A nanobody against hemerythrin

The target is hemerythrin from Pseudomonadota: MAFFNWTNDLASSNPQIDSDHKHLIDLLNQLHDAMSSGKGNAVLGNILDELIKYTATHFKREETLMQQIGYVDYVSHKAEHDKFVGEALALQNRFKTGAAMLTVSVFNFLSNWLRDHIKSRDVKLGQALLAKK

The starting nanobody, numbered sequentially along its chain, is: QVQLQESGGGLVQPGGSLRLSCAASGSDLADDDMGWYRQVPGKERELVATIINNNRSMFADSARGRFTISRGNAKNTVYLQMNNLKPEDTAVYYCWSDEFYSGIEETWGQGTQVTVSS

Modelled complex:
Amino acid sequence: MAFFNWTNDLASSNPQIDSDHKHLIDLLNQLHDAMSSGKGNAVLGNILDELIKYTATHFKREETLMQQIGYVDYVSHKAEHDKFVGEALALQNRFKTGAAMLTVSVFNFLSNWLRDHIKSRDVKLGQALLAKK
Amino acid sequence: QVQLQESGGGLVQPGGSLRLSCAASGSDLADDDMGWYRQVPGKERELVATIINNNRSMFADSARGRFTISRGNAKNTVYLQMNNLKPEDTAVYYCWSDEFYSGIEETWGQGTQVTVSS
């Protein structure tokens, strides 16, 4: 059983957005499993790198969709994306330089942020995209 | 500044039990995330168990089912109850804490030796 499970309250009514979120959840579960099985920092760092890259790509997809429909919350939604990417890149750099260890705090930050952002922002975006069809 | 003090390590026979304690002192950050990592010489530190603010826990596969983690009543102490100990559990056990929302400010204890041998 996966540590972070897809639940119906995460569904956005947009297949691409939901597919992206399921992949991000899979990467989080890979990070969890690597931590639980005692993998070293190089393995954990590689999973973190893939997660950050995919998140940035996913955010650009959402931002493009928001611009296409003239989304009312574009500025505030994009601001959350930009803040998260900045924080994630700062964490990544500290781990790559040996300034910090990859601990459960990083996993908790990423997983809690993702769940909260999906529920509070991306579900609303999906509803707005559906209404504009 | 948070400081962490471990106790409860020692020598135990296989199948035995130990209870590790960690007391946090200093700033109020000690009751966010706390837990235990361990290190065998020549290896990186690895997760053993953590407890987050709402009593959720994450465990290493090797500890699941044998170890439990809990906070003390004052929430500045975390305990690791280790049951059915095995020789591969021999390591230095480090208490760890972190407040993620203030930036990652990890604090580590000095470590306590656990030795499991017949």

All structures and binding effects described here come from computation, and none has been measured.

The first mutant is D33R/D98A/F100E. In the binder, D33 of CDR1 grazes target N108, while in CDR3 D98 rests on target S105 and F100 grazes target F109. If these mutations go ahead, the parent, meaning the best design so far, is predicted to remain the better binder by far. The mutant has no reliable docked pose. Changing charge at each position may disrupt the fit along this target helix, but the effects cannot be separated.

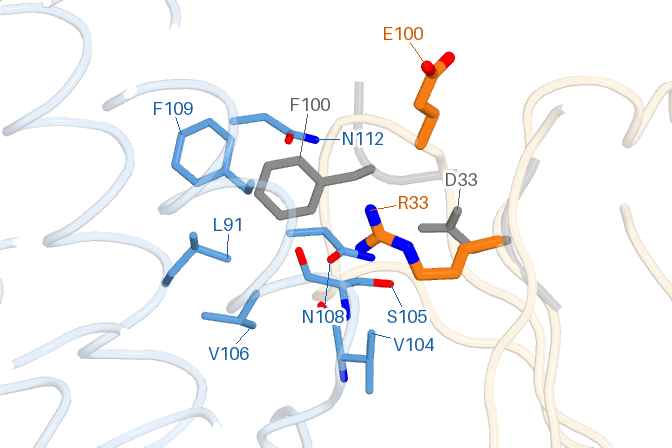
D33R and F100E near target S105, N108 and F109, laid onto the parent's pose, with old side chains gray, new ones orange and target residues blue. Dashes in these pictures mark polar contacts in a single prediction; the description keeps to bonds found in a majority of the models.

I52H/M58E, in CDR2, is examined next. Binder I52 brushes target N108, and M58 lies against target F3, H32, V104 and F107. Predicted binding is greatly diminished, and no convincing complex forms. A glutamate would plausibly be costly in that largely hydrophobic patch, though the histidine may contribute.

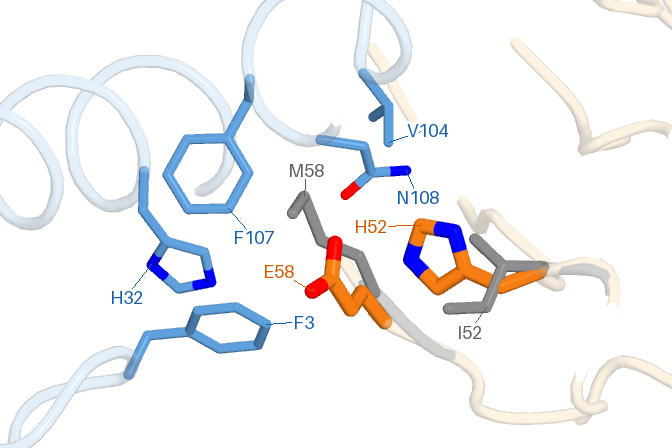
M58E and I52H, overlaid on the parent's pose, with target F3, H32, V104, F107 and N108.

I52M/N54K again replaces the binder's lightly touching I52, along with N54, a CDR2 residue with no lasting target contact. When the pair is introduced, modelled binding improves, and this mutant becomes the parent. M52 settles against target N108, and binder Y101 gains contact with target F109. K54 stays clear of the target, so the flexible reach of methionine is the likelier cause, although it is not tested alone.

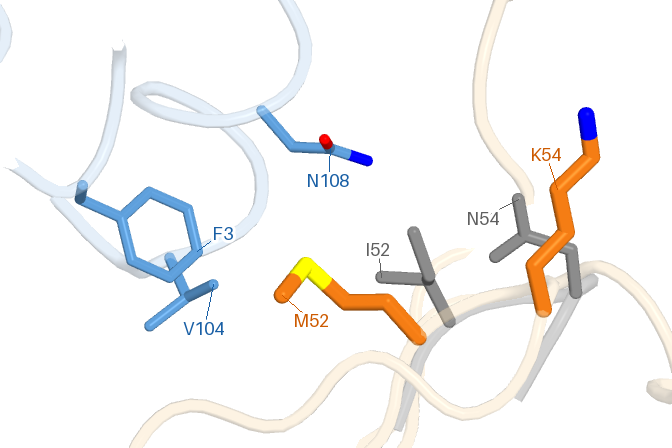
I52M and N54K with target F3, V104 and N108.

In the new parent, D33 hydrogen-bonds to target N108 and F100 leans on target F109, and D33H/F100W replaces both. The predicted affinity is severely compromised. No dependable pose emerges. Larger rings may crowd the helix face, and histidine may not reproduce the aspartate's hydrogen bond.

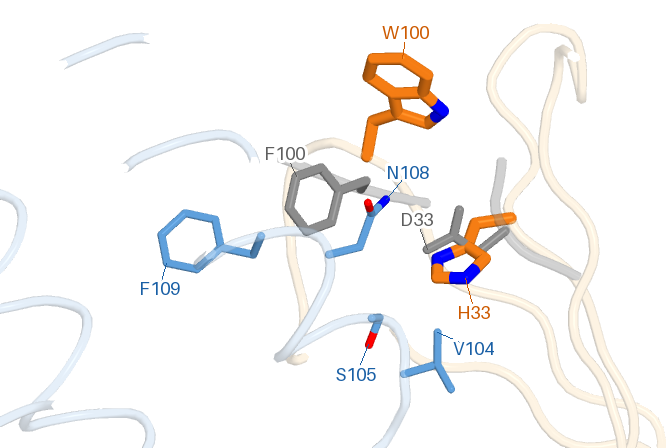
F100W and D33H, placed on the parent's pose, beside target S105, N108 and F109.

R56N/S57T alters CDR2 where R56 lies against target F3 and S57 just reaches it. With these mutations, the parent is expected to remain the better binder. Neither new residue keeps a steady contact, although binder W96 picks up target V104. Asparagine is probably too short to cover the F3 ring as the long arginine side chain does.

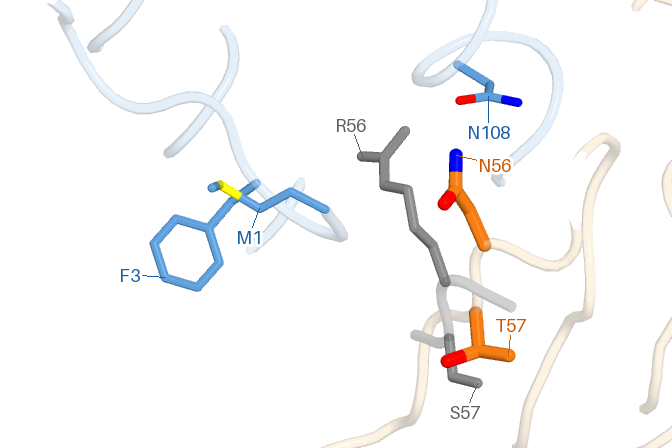
R56N and S57T with target M1, F3 and N108.

R56M/M58L/D98E changes binder R56, on target F3, M58, in the hydrophobic patch, and D98, which hydrogen-bonds to target S105. Computed binding is sharply diminished. M56 keeps F3 and E98 keeps the S105 bond, but L58 trades target F3 and V104 for M35. Framework residues Y37 and E44 lose their hydrogen bonds to the backbone of target V104 and N41, while binder N53 gains bonds to target N108 and N112. The binder appears to shift, perhaps because branched leucine fits the patch differently.

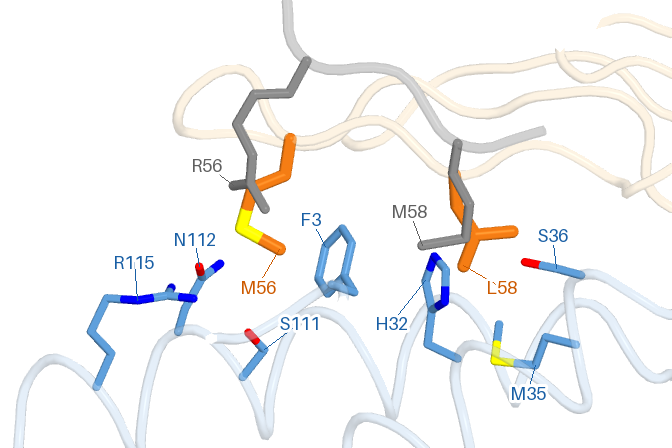
M58L and R56M with target F3, H32, M35 and S36.

D33G/F100G/I104T trims binder side chains that meet target N108, F109 and L91, respectively. When it is introduced, predicted binding declines. None of the replacements holds a contact, and CDR2 also loses packing on target F3 and F107. Glycine offers no side chain and threonine is small and polar, so lost coverage of the target is the likely cost.

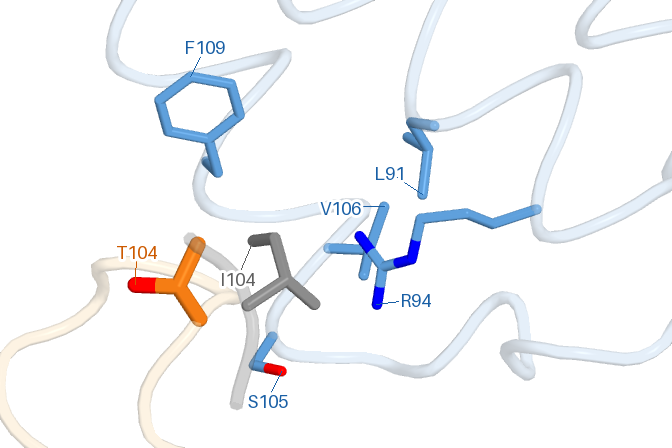
I104T with target L91, R94, V106 and F109.

M58F/E106D puts a ring in place of the binder methionine on target F3, H32, V104 and F107, and shortens CDR3's E106, which skims target M101 and T103. Modelled affinity is heavily compromised, with no trustworthy pose. The patch may need methionine's flexibility as well as its hydrophobicity, though E106D could share the blame.

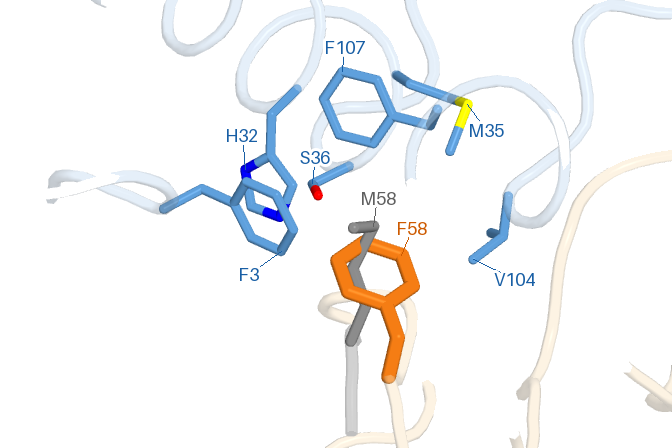
M58F with target F3, H32, V104 and F107.

M52H/F59L replaces binder M52, which rests on target N108, and F59, whose backbone hydrogen-bonds to target S36. If it goes ahead, the parent is predicted to bind much better than the mutant, which finds no convincing pose. Leucine could keep a backbone bond, and both mutants with H52 have lost their pose, so suspicion falls on histidine without isolating it.

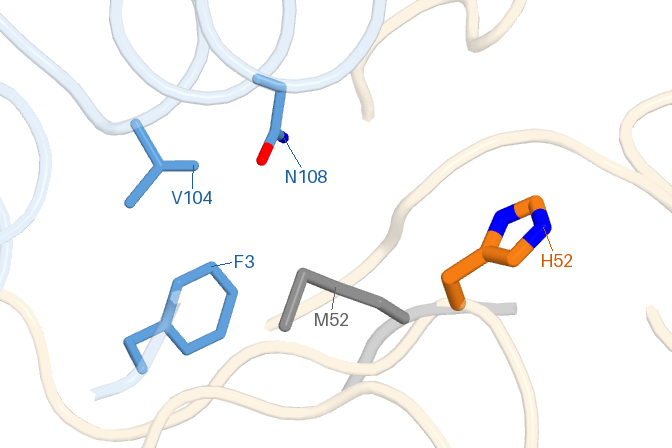
M52H with target F3, V104 and N108.

G103P stiffens CDR3 at a binder glycine with no steady target contact. Predicted binding is essentially unaffected, and the parent is kept. Proline makes no steady contact either. Binder M52 gains target F3 while Y101 loses target F109, changes that may offset each other.

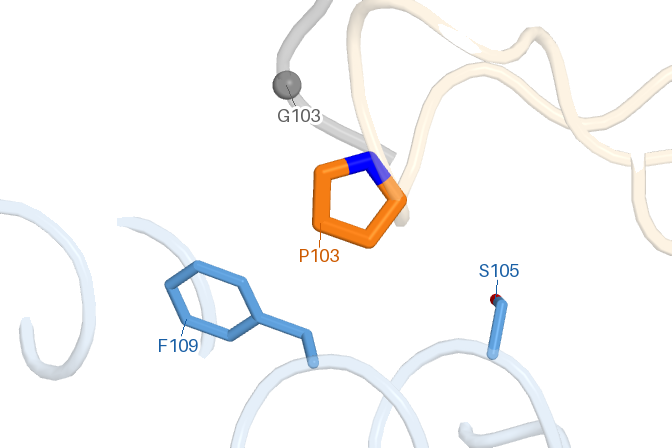
G103P near target S105 and F109, with the old binder laid onto the new pose.

F100L/Y101R/E106A removes the binder's aromatic rings on target F109 and the glutamate skimming target M101 and T103. On its introduction, computed binding declines steeply. L100 only grazes F109, and R101 and A106 make no lasting contact. Binder M58 also loses target F3, and W96 exchanges target T103 for V104. Uncovering the hydrophobic F109 probably accounts for part of the loss.

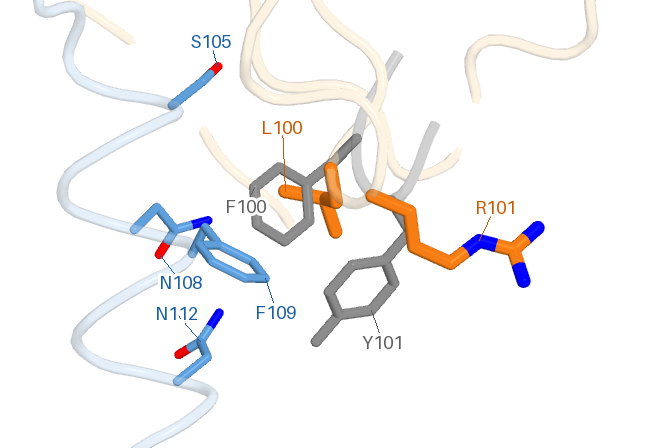
F100L and Y101R with target S105, N108, F109 and N112.

R56L/Y101R/I104V changes the binder residues resting on target F3, F109 and L91, respectively. The expected affinity is compromised. L56 and R101 hold no contact, and the smaller binder V104 touches F109 instead of L91. Binder Y37, M58 and W96 also lose packing. Leaving F3 and L91 less covered is a plausible cause.

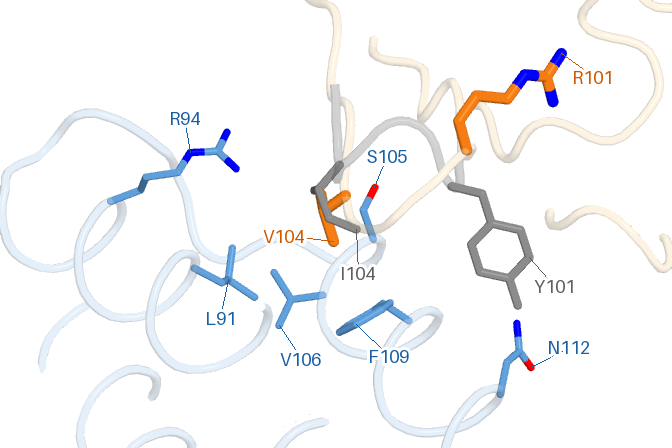
I104V and Y101R with target L91, V106 and F109.

R56N alone replaces the binder arginine lying on target F3. The parent is again predicted to be the better binder. N56 leaves F3 and merely brushes target M1. This ties a loss to position 56 itself, probably through its contact with F3, and means S57T is not needed to explain the earlier result.

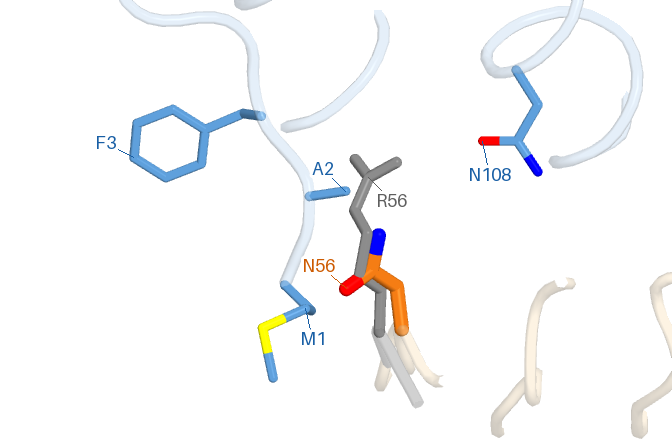
R56N with target M1, A2 and F3.

K54N/F100P/I104F restores the starting residue at binder position 54, where lysine has no steady contact, and replaces F100, on target F109, and I104, on target L91. Modelled binding is enhanced, and this mutant becomes the parent. Binder F104 spreads across target L91, S105, V106 and F109, and its backbone hydrogen-bonds to target R94. P100 and N54 touch only lightly. Binder M52 gains target F3, while N53 bonds to target N108 and R56 to the F3 backbone. The larger ring at 104 probably fills the hydrophobic surface better and proline may steady the loop, but neither is isolated.

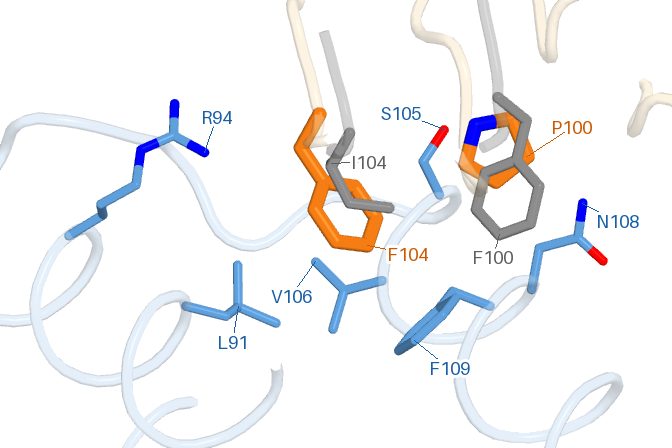
I104F and F100P with target L91, R94, S105, V106 and F109.

D98E lengthens the binder aspartate resting on target S105. When it is introduced alone, predicted binding improves, and the mutation is carried forward. E98 hydrogen-bonds to target T103 through its side chain and to S105 through its backbone. Binder E106 gains packing on target M101, while Y101 loses a bond to target N112. The extra methylene likely brings the carboxylate within reach of T103. The earlier loss with R56M/M58L/D98E therefore probably arose from the other mutations, although the parent differed.

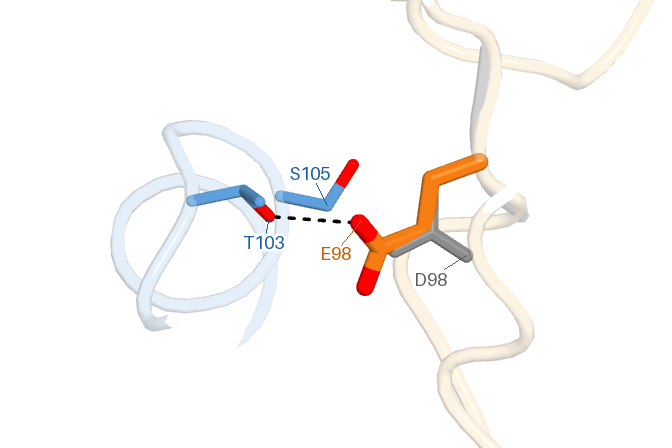
D98E with target T103 and S105.

N53K/N54G replaces binder N53, hydrogen-bonded to target N108, and N54, which grazes target N108 and N112. Predicted affinity is badly compromised. Neither replacement holds a contact, and binder D33, L47 and M52 lose packing on target N108, M35 and F3, respectively. Lysine probably cannot reproduce the short amide's bond, and glycine may loosen CDR2.

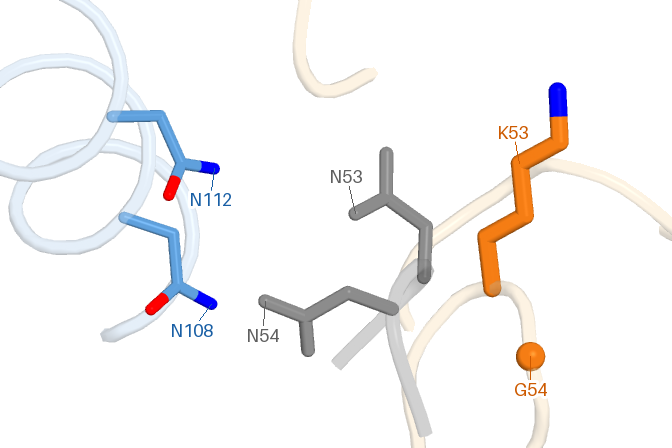
N53K and N54G with target N108 and N112.

The best design carries I52M/D98E/F100P/I104F. It has a confidently modelled interface and is predicted to bind far better than the starting nanobody.

Its sequence is: QVQLQESGGGLVQPGGSLRLSCAASGSDLADDDMGWYRQVPGKERELVATIMNNNRSMFADSARGRFTISRGNAKNTVYLQMNNLKPEDTAVYYCWSEEPYSGFEETWGQGTQVTVSS

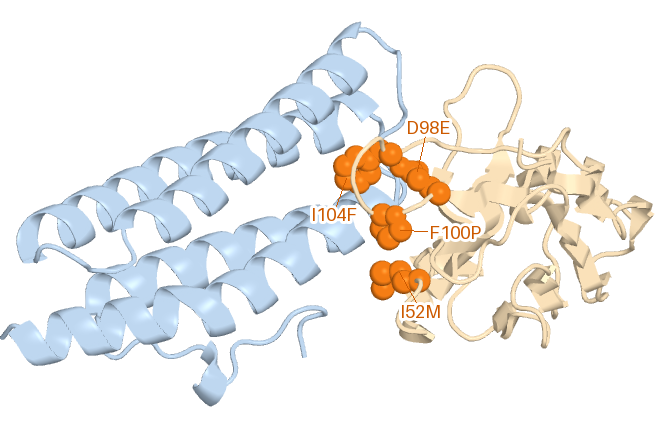
The final complex, with the target pale blue, the binder pale orange and side chains that differ from the start as orange spheres.

The predictions favor a binder that covers the hydrophobic surfaces on both sides of the target helix running from V104 to N112. Around target F3, H32, V104 and F107, they favor flexible methionines at binder positions 52 and 58, with R56 lying on F3 and bonding to its backbone. Over target L91, V106 and F109, they favor a large aromatic residue at binder position 104, accompanied by proline at 100.

The polar contacts suit acids and amides of the right length: binder D33 for target S105 and N108, N53 for target N108, and E98 for target T103. Binder Y37, E44, R45, L47, W96 and W108, never mutated here, support the interface at target M35, N41, M101 and T103 to S105, while F59 and D61 bond to target S36 through their backbones.

The predictions argue most directly against asparagine at binder position 56. They also disfavor histidine at 52, arginine at 101, smaller residues at 104, and the replacements tried at 33, 53, 58 and 106, though all of these occur only alongside other mutations and remain less certain.